# Substitutions in a nanobody against a bacterial gamma-glutamylcyclotransferase family protein

A loop glutamate, ringed by the binder's serines and a histidine, is the landmark of this site. It belongs to the target, a bacterial protein of the gamma-glutamylcyclotransferase family, and the binder is a nanobody (VHH). All structures and binding effects described here are computed, and none is measured.

Target sequence: MKELVFVYGSLRRGQSHHPLLRHAKYLGAHKTEPCYTMFGMGPFPAITDGGSTAIIGEVFAVDGRTLSRLDEFEDCPAEYFRRRIVTPFGKAWVYVYRYAPKAAVIPTGDWCDR

Starting nanobody: QVQLQESGGGLVQAGDSLRLSCAASGRTISTFDVGWFRQAPGKEREFVAGISGYSGSTHYADFVKGRFTISRDNVKNTVYLQMNSLKPEDTAVYYCAAKEGKGSIRNSNWYDYWGQGTQVTVSS

In silico complex, binder last:
Amino acid sequence: MKELVFVYGSLRRGQSHHPLLRHAKYLGAHKTEPCYTMFGMGPFPAITDGGSTAIIGEVFAVDGRTLSRLDEFEDCPAEYFRRRIVTPFGKAWVYVYRYAPKAAVIPTGDWCDR
Amino acid sequence: QVQLQESGGGLVQAGDSLRLSCAASGRTISTFDVGWFRQAPGKEREFVAGISGYSGSTHYADFVKGRFTISRDNVKNTVYLQMNSLKPEDTAVYYCAAKEGKGSIRNSNWYDYWGQGTQVTVSS
Repeated sequence: MKELVFVYGSLRRGQSHHPLLRHAKYLGAHKTEPCYTMFGMGPFPAITDGGSTAIIGEVFAVDGRTLSRLDEFEDCPAEYFRRRIVTPFGKAWVYVYRYAPKAAVIPTGDWCDR
Repeated sequence: QVQLQESGGGLVQAGDSLRLSCAASGRTISTFDVGWFRQAPGKEREFVAGISGYSGSTHYADFVKGRFTISRDNVKNTVYLQMNSLKPEDTAVYYCAAKEGKGSIRNSNWYDYWGQGTQVTVSS
């Protein structure tokens, strides 16, 4: 079964952990509704529900093996949970941080323009 | 670069308590995930307990839940493992490890920095 994932941080193209998506099909860029907050957590970001920031990211089609690897990478469900959001490519999973992190806000919502 | 040094291990009797310390130097580790792992002779290294840097959440292996408590002192740049009600099967070398990045707190392959280990021996 193929799933869609929306990635907004170190998994994006050109970013440090993108190789985890090496077998995934890139579908395109997407900007979410402005209902999040993005935090900088050292070498990667996290987003939380609540706030007024639209998140800039990319949508990929992944297989079940890749989705399992992403869950491991995000320490899901312990630190992040995932839920579906609507994108132009279909409903995609997004990883949302479970906690209010002690970290600086990235007001652009764009990890690659932070 | 982070250097980790475990201390507090030793020989104790079943039912005793020990407190392991993991002192970090080189950089502060207040935002790092820190895990305790153990390895008994002939067995694979296994997760014991972990504490998340950004959330402060704590995680425990099923076999130690309720007996051990992980904690963090950011002023001392040190993480502790309080081990109560020790059993002979807890005998192992205990390793402290830290990671700045992503990955499951329970999976040793994600950890970048490792201490040399401290021996805990529990006699019956």

Numbering is sequential along each chain and follows no antibody scheme. The nanobody's CDR2 loop meets that glutamate, target E79, while CDR3 lies along target E72 through D75. Every substitution is in the binder. Each trial is compared with the parent sequence, the best design up to that point.

## Trial 1: Y54→A

Binder Y54, in CDR2, packs against target M41 and A103 and hydrogen bonds to the backbone of target G42. What is the effect of Y54→A on binding?

Prediction: Strongly negative. The variant has no reliable docked position and is set aside. Alanine lacks both the ring and the hydroxyl, which probably anchor this edge of the interface.

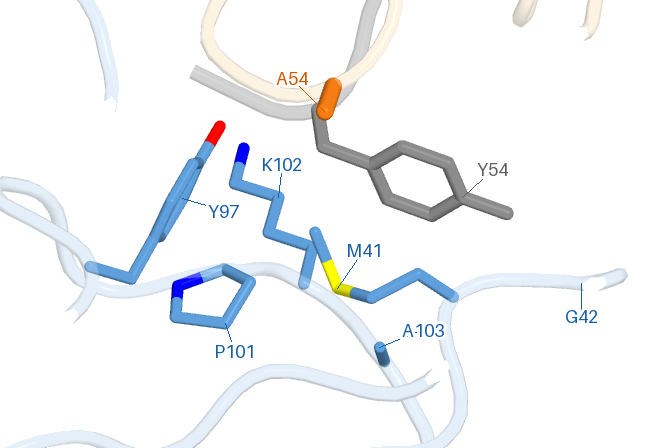
Y54→A near target M41, G42 and A103, with the old side chain gray, the new one orange and target residues blue. These views use one predicted model apiece and draw its polar contacts as dashes; the text goes by what most predictions agree on, which may be fewer bonds.

## Trial 2: W110→Y

Binder W110, in CDR3, hydrogen bonds to target E72 and rests against both E72 and F73. Imagine a version differing only by W110→Y: how would its affinity compare?

Prediction: Roughly unchanged. Tyrosine still rests on E72 but gives up the other contacts, suggesting that a smaller aromatic ring is adequate. The parent sequence keeps W110.

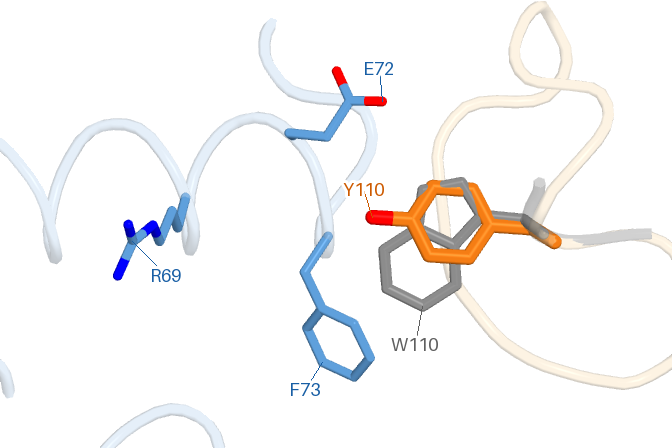
W110→Y near target R69, E72 and F73.

## Trial 3: S55→D

Binder S55, in CDR2, hydrogen bonds to target E79 and nestles against target Y97 and Y99. Is S55→D beneficial, detrimental or neutral?

Prediction: Highly detrimental. No dependable complex emerges, so serine stays. Aspartate would place a negative charge beside E79, and repulsion is a likely contributor.

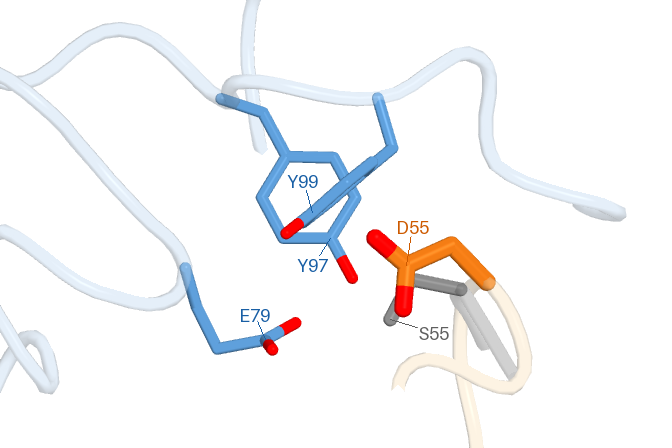
S55→D laid onto the earlier design's pose, near target E79, Y97 and Y99.

## Trial 4: G101→S

Binder G101, in CDR3, only grazes target F44. Does G101→S cost us anything in binding?

Prediction: No, binding holds. Serine also just brushes F44, so there seems to be room for a small side chain. Binder K102 adds packing with target E74 and a hydrogen bond to target Y80, without a clear benefit. The substitution is not carried forward.

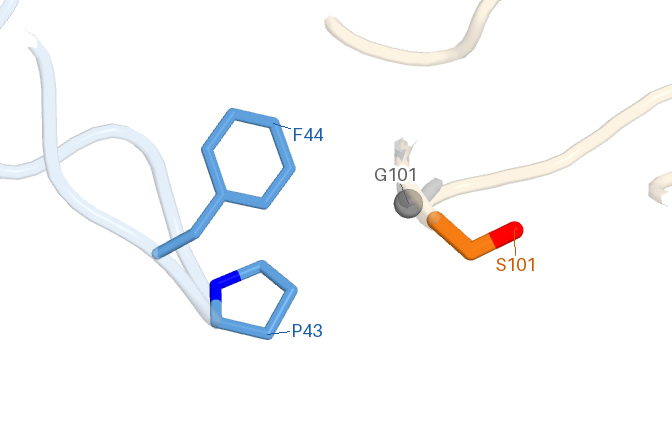
G101→S near target P43 and F44.

## Trial 5: G103→I

Binder G103, in CDR3, forms a backbone-to-backbone hydrogen bond with target F73. What is the effect of G103→I on binding?

Prediction: Negative. Isoleucine packs against target F44 and F73, but the backbone bond to F73 passes to binder S104, which loses its own bond to target E72. Binder W110 also leaves E72. The side chain appears to push the loop out of register, and glycine is retained.

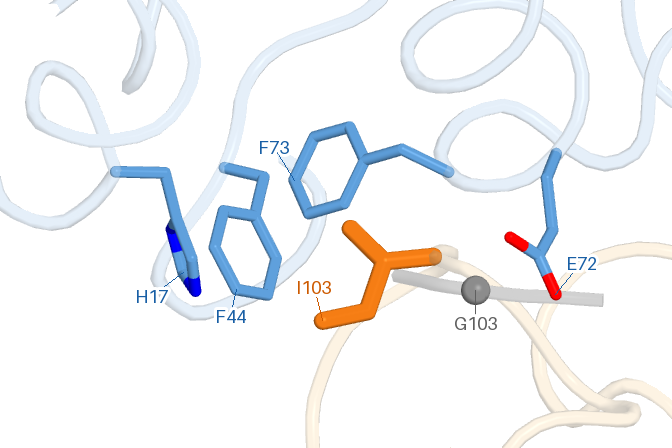
G103→I near target F44, E72 and F73.

## Trial 6: S55→H

Binder S55 sits among target E79, Y97 and Y99. If the binder differs only by S55→H, how does its affinity compare?

Prediction: Lower than the parent's. The placement of this variant is uncertain, and it is dropped. Histidine carries no negative charge, so together with the aspartate result this suggests that space is also limited.

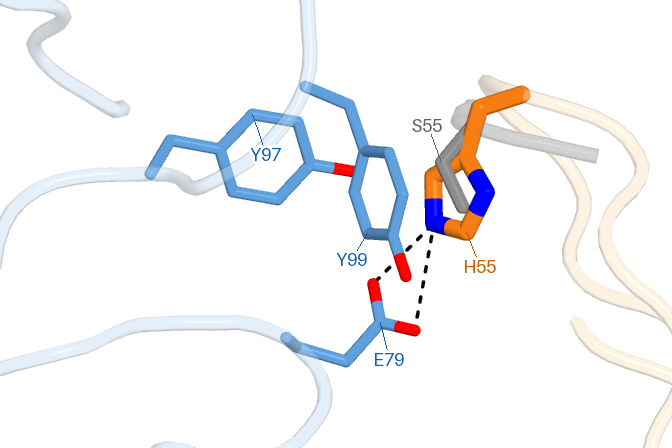
S55→H near target E79, Y97 and Y99.

## Trial 7: S104→Q

Binder S104, in CDR3, bonds through its backbone to the backbone of target E72. Which label fits S104→Q: beneficial, detrimental or neutral?

Prediction: Severely detrimental. No trustworthy binding arrangement is found, and S104 remains. Glutamine could in principle make the same backbone bond, so its length may be the problem where the chains run close together.

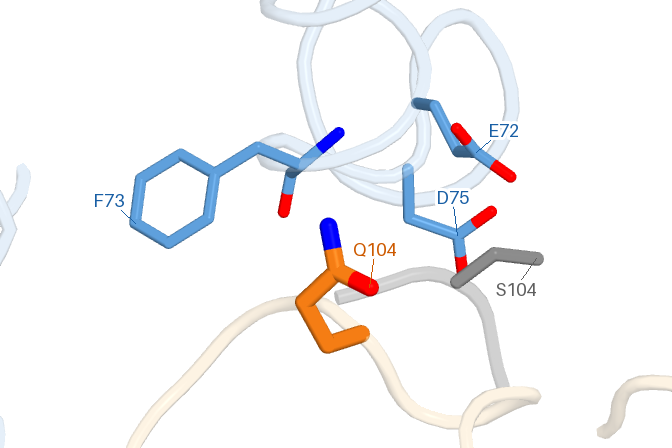
S104→Q near target E72, F73 and D75.

## Trial 8: K102→Y/S104→H

Binder K102, in CDR3, lies against target F44, F73 and Y80 and forms a salt bridge with target E74. Binder S104 pairs with the backbone of target E72. Does K102→Y/S104→H cost any binding?

Prediction: Yes, a great deal. The variant lacks a convincing pose and is discarded. Tyrosine cannot replace the salt bridge, and histidine may crowd position 104 as glutamine seems to. Either substitution, or both, could be responsible.

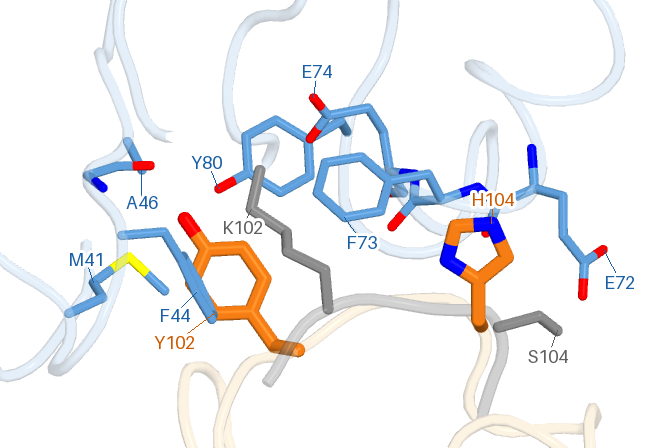
K102→Y/S104→H laid onto the earlier design's pose, near target F44, E72, F73, E74 and Y80.

## Trial 9: N107→V

Binder N107, in CDR3, hydrogen bonds to target E72. What is the effect of N107→V?

Prediction: Neutral. Valine cannot make that bond and hardly reaches E72. The bond apparently adds little, perhaps because water is an equally good partner for the glutamate. The parent sequence is unchanged.

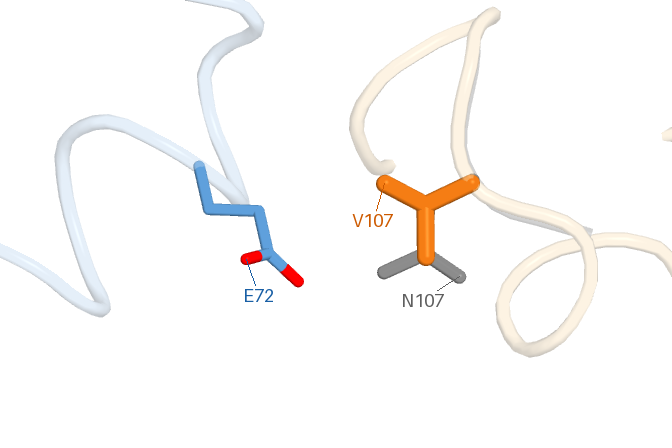
N107→V near target E72.

## Trial 10: S57→P

Binder S57, in CDR2, hydrogen bonds to target E79 and touches target Y99. Picture the binder with only S57→P changed: how would its affinity compare?

Prediction: Higher than the parent's. Proline packs against both E79 and Y99. Binder Y54 gains contact with target K102, binder H59 settles against E79, and binder S104 hydrogen bonds to target D75. Meanwhile, binder S55 lets go of E79 and Y99.

A snug ring and a stiffer loop plausibly outweigh the lost hydrogen bonds. This variant becomes the parent sequence.

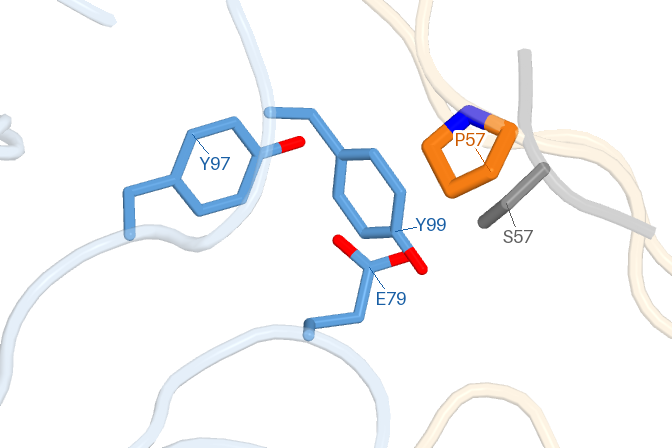
S57→P near target E79, Y97 and Y99.

## Trial 11: G103→N

In the new parent, binder G103 still pairs with the backbone of target F73. Is G103→N beneficial, detrimental or neutral?

Prediction: Detrimental. Asparagine preserves that bond and packs on F73, but binder S104 loses its bonds to target E72 and D75, and binder Y54 loses packing with target K102. Polar and nonpolar replacements both disturb S104, suggesting that the loop fits best with no side chain here. Glycine stays.

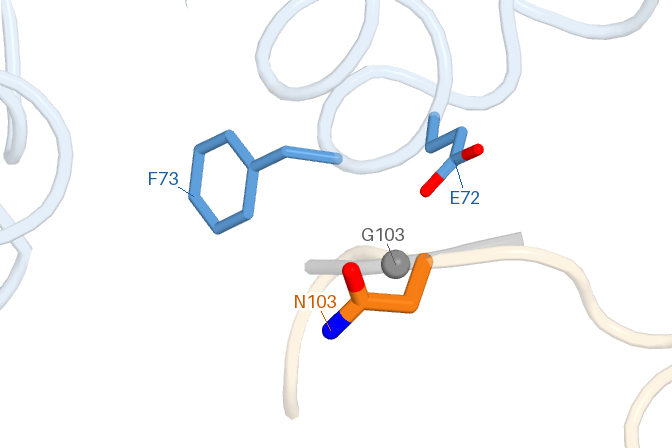
G103→N near target E72 and F73.

## Trial 12: E100→Q

Binder E100, in CDR3, leans on target P43. Does E100→Q give up any binding?

Prediction: No, binding is about level. Glutamine leans on P43 too, and binder Y54 picks up contact with target P101. The charge at position 100 seems unimportant. The parent keeps E100.

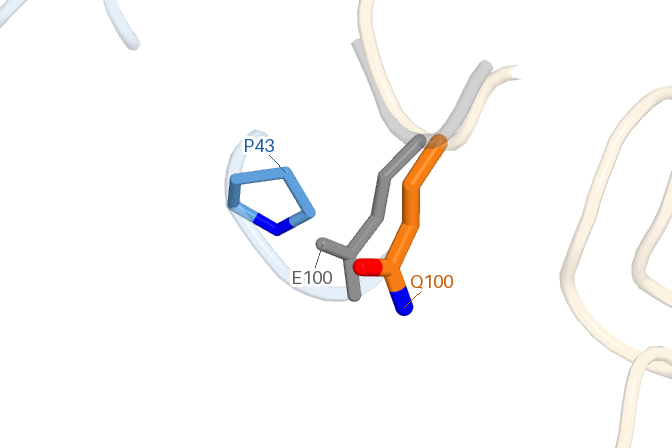
E100→Q near target P43.

## Trial 13: H59→K

Binder H59, in CDR2, hydrogen bonds to target E79 and packs against it. What does H59→K do to binding?

Prediction: The effect is strongly negative. Lysine forms salt bridges with target D75 and E79, yet binder I105 loses its backbone bond to D75 and binder W110 separates from target E72. The new charge pairs may come at the expense of CDR3's fit. Histidine is retained.

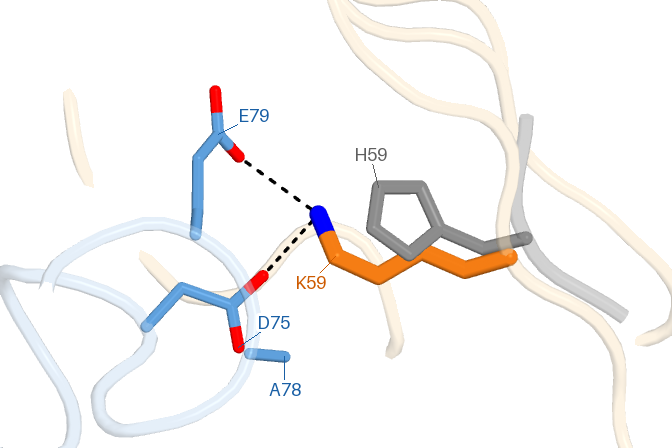
H59→K near target D75, A78 and E79.

## Trial 14: S52→R

Binder S52, in CDR2, hydrogen bonds to target E79. How would a version differing only by S52→R compare in affinity?

Prediction: Lower affinity. Arginine packs on E79 and makes salt bridges with it and with target D75. Binder Y54 shifts onto target G42 and P43, losing its hydrogen bond to G42 and its contacts with target K102. The long side chain probably displaces CDR2, and the variant is not kept.

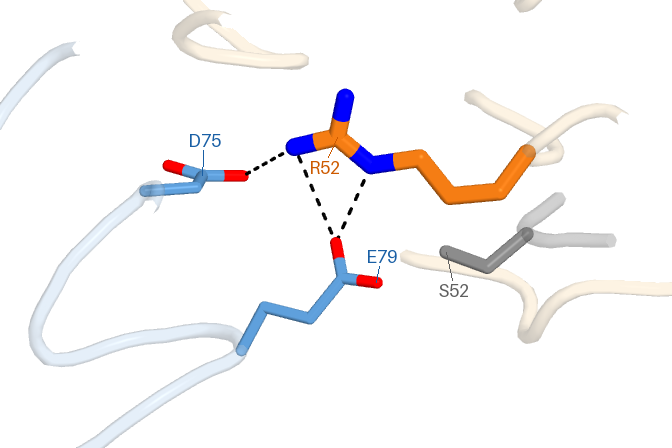
S52→R near target D75 and E79.

## Trial 15: P57→R

Binder P57 rests against target E79 and Y99. Choose a label for P57→R: beneficial, detrimental or neutral.

Prediction: Detrimental. Arginine packs on Y99 and hydrogen bonds to it, and binder S55 recovers its earlier contacts with E79 and Y99. However, binder Y54 releases target K102, and binder H59 loses its bond to E79. Proline stays, and its lead over both serine and arginine fits a role in shaping the loop.

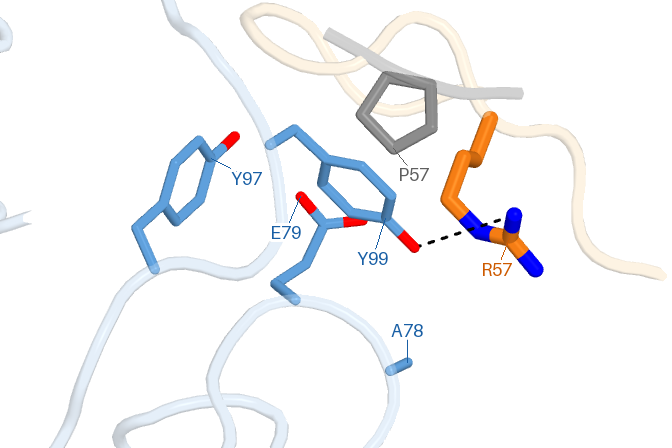
P57→R near target A78, E79, Y97 and Y99.

## Trial 16: D33→T/S108→P

Neither binder D33, in CDR1, nor binder S108, in CDR3, is in consistent contact with the target. Does D33→T/S108→P cost us anything?

Prediction: No, it gains binding. The new residues also lack consistent target contacts. Binder K102 adds packing with target E74, while binder H59 loses packing with target E79 and binder S104 loses its bond to target D75.

These shifts do not explain the gain. Proline might steady CDR3, or removing aspartate might ease the approach to an acidic site, but neither is tested alone. Both substitutions enter the parent sequence.

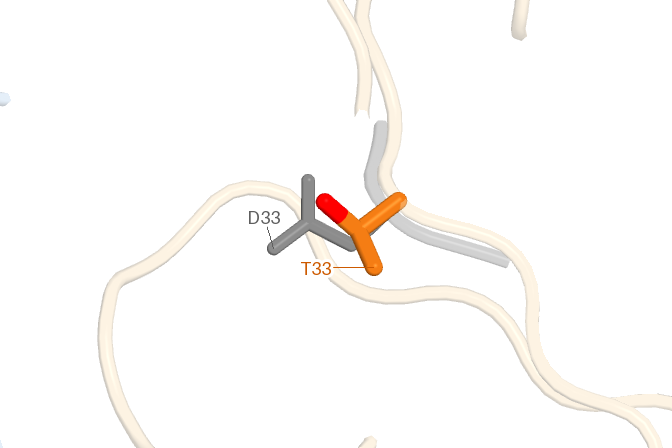
D33→T, with no target residue close enough to be drawn.

## Trial 17: S52→E

Binder S52 still hydrogen bonds to target E79. What is the effect of S52→E on binding?

Prediction: Strongly negative. The complex cannot be modelled with confidence, so serine remains. Larger residues of either charge fare worse here, which points to tight space, and glutamate probably adds repulsion from E79.

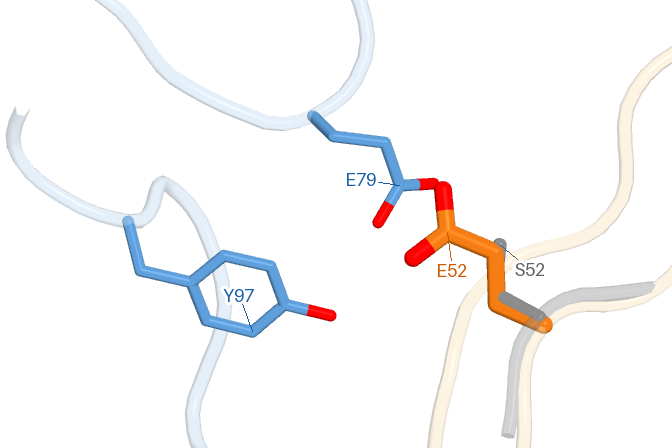
S52→E laid onto the earlier design's pose, near target E79 and Y97.

## Trial 18: S55→P/G103→K

Binder S55 now touches target K102, and binder G103 bonds to the backbone of target F73. With S55→P/G103→K as the only difference, how would affinity compare?

Prediction: Much lower. No credible docking emerges, and the pair is rejected. Lysine may crowd position 103, in line with the other replacements there, and proline may distort CDR2. Their separate contributions are unknown.

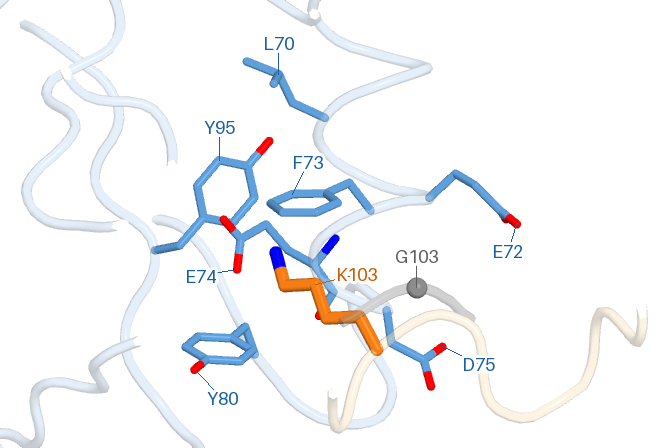
G103→K laid onto the earlier design's pose, near target E72, F73, E74 and D75.

## Trial 19: K99→R

Binder K99, in CDR3, has no persistent contact with the target. Is K99→R beneficial, detrimental or neutral?

Prediction: Neutral. Arginine preserves the charge and likewise makes no lasting contact, which may be why little changes. Binder K102 loses its packing with target E74 at no evident cost. The parent keeps K99.

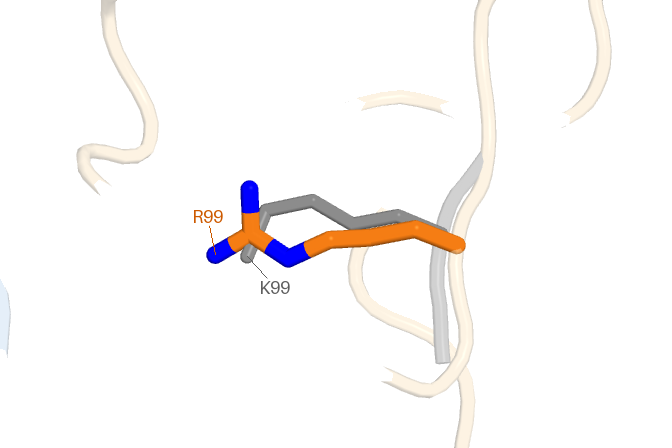
K99→R, with no target residue close enough to be drawn.

## The resulting design

The best design overall comes from trial 16 and carries D33→T/S57→P/S108→P. It is predicted to bind far better than the starting nanobody, with a confidently modelled interface.

Final sequence: QVQLQESGGGLVQAGDSLRLSCAASGRTISTFTVGWFRQAPGKEREFVAGISGYSGPTHYADFVKGRFTISRDNVKNTVYLQMNSLKPEDTAVYYCAAKEGKGSIRNPNWYDYWGQGTQVTVSS

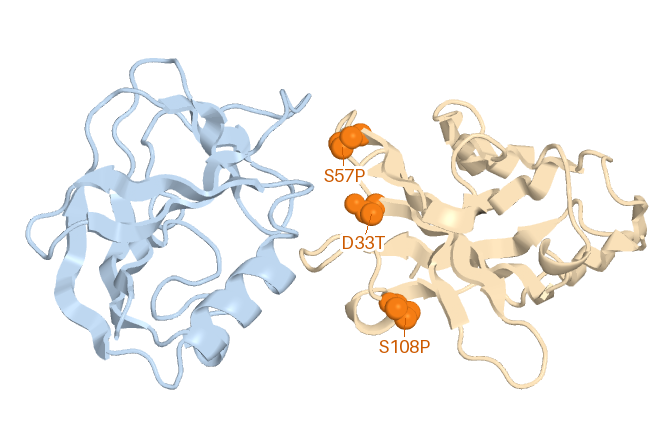
The whole final complex, with the target pale blue, the binder pale orange and side chains that differ from the start as orange spheres.

## What this target wants from a binder

Around target E79, the predictions favor a compact CDR2: serine at binder positions 52 and 55, histidine at 59, and proline at 57 against target E79 and Y99. They also favor tyrosine at binder 54, reaching target M41, G42, K102 and A103.

Along target E72 through D75, they favor close backbone contact from binder G103, S104 and I105, with no side chain at 103 and a small one at 104. Binder K102 lays its chain against target F44, F73 and Y80 and pairs its charge with E74. It looks worth keeping, although it is never varied alone. Binder T33 and P108 are favored as a pair, while positions 99, 100, 101, 107 and 110 tolerate the substitutions tried.

The predictions argue against acidic residues at binder 52 or 55 and against added bulk at 52, 55, 103 or 104. They also argue against long positive side chains at 52, 57 or 59, even though the site is acidic. In these models, preserving the fit of both loops matters more than adding a salt bridge.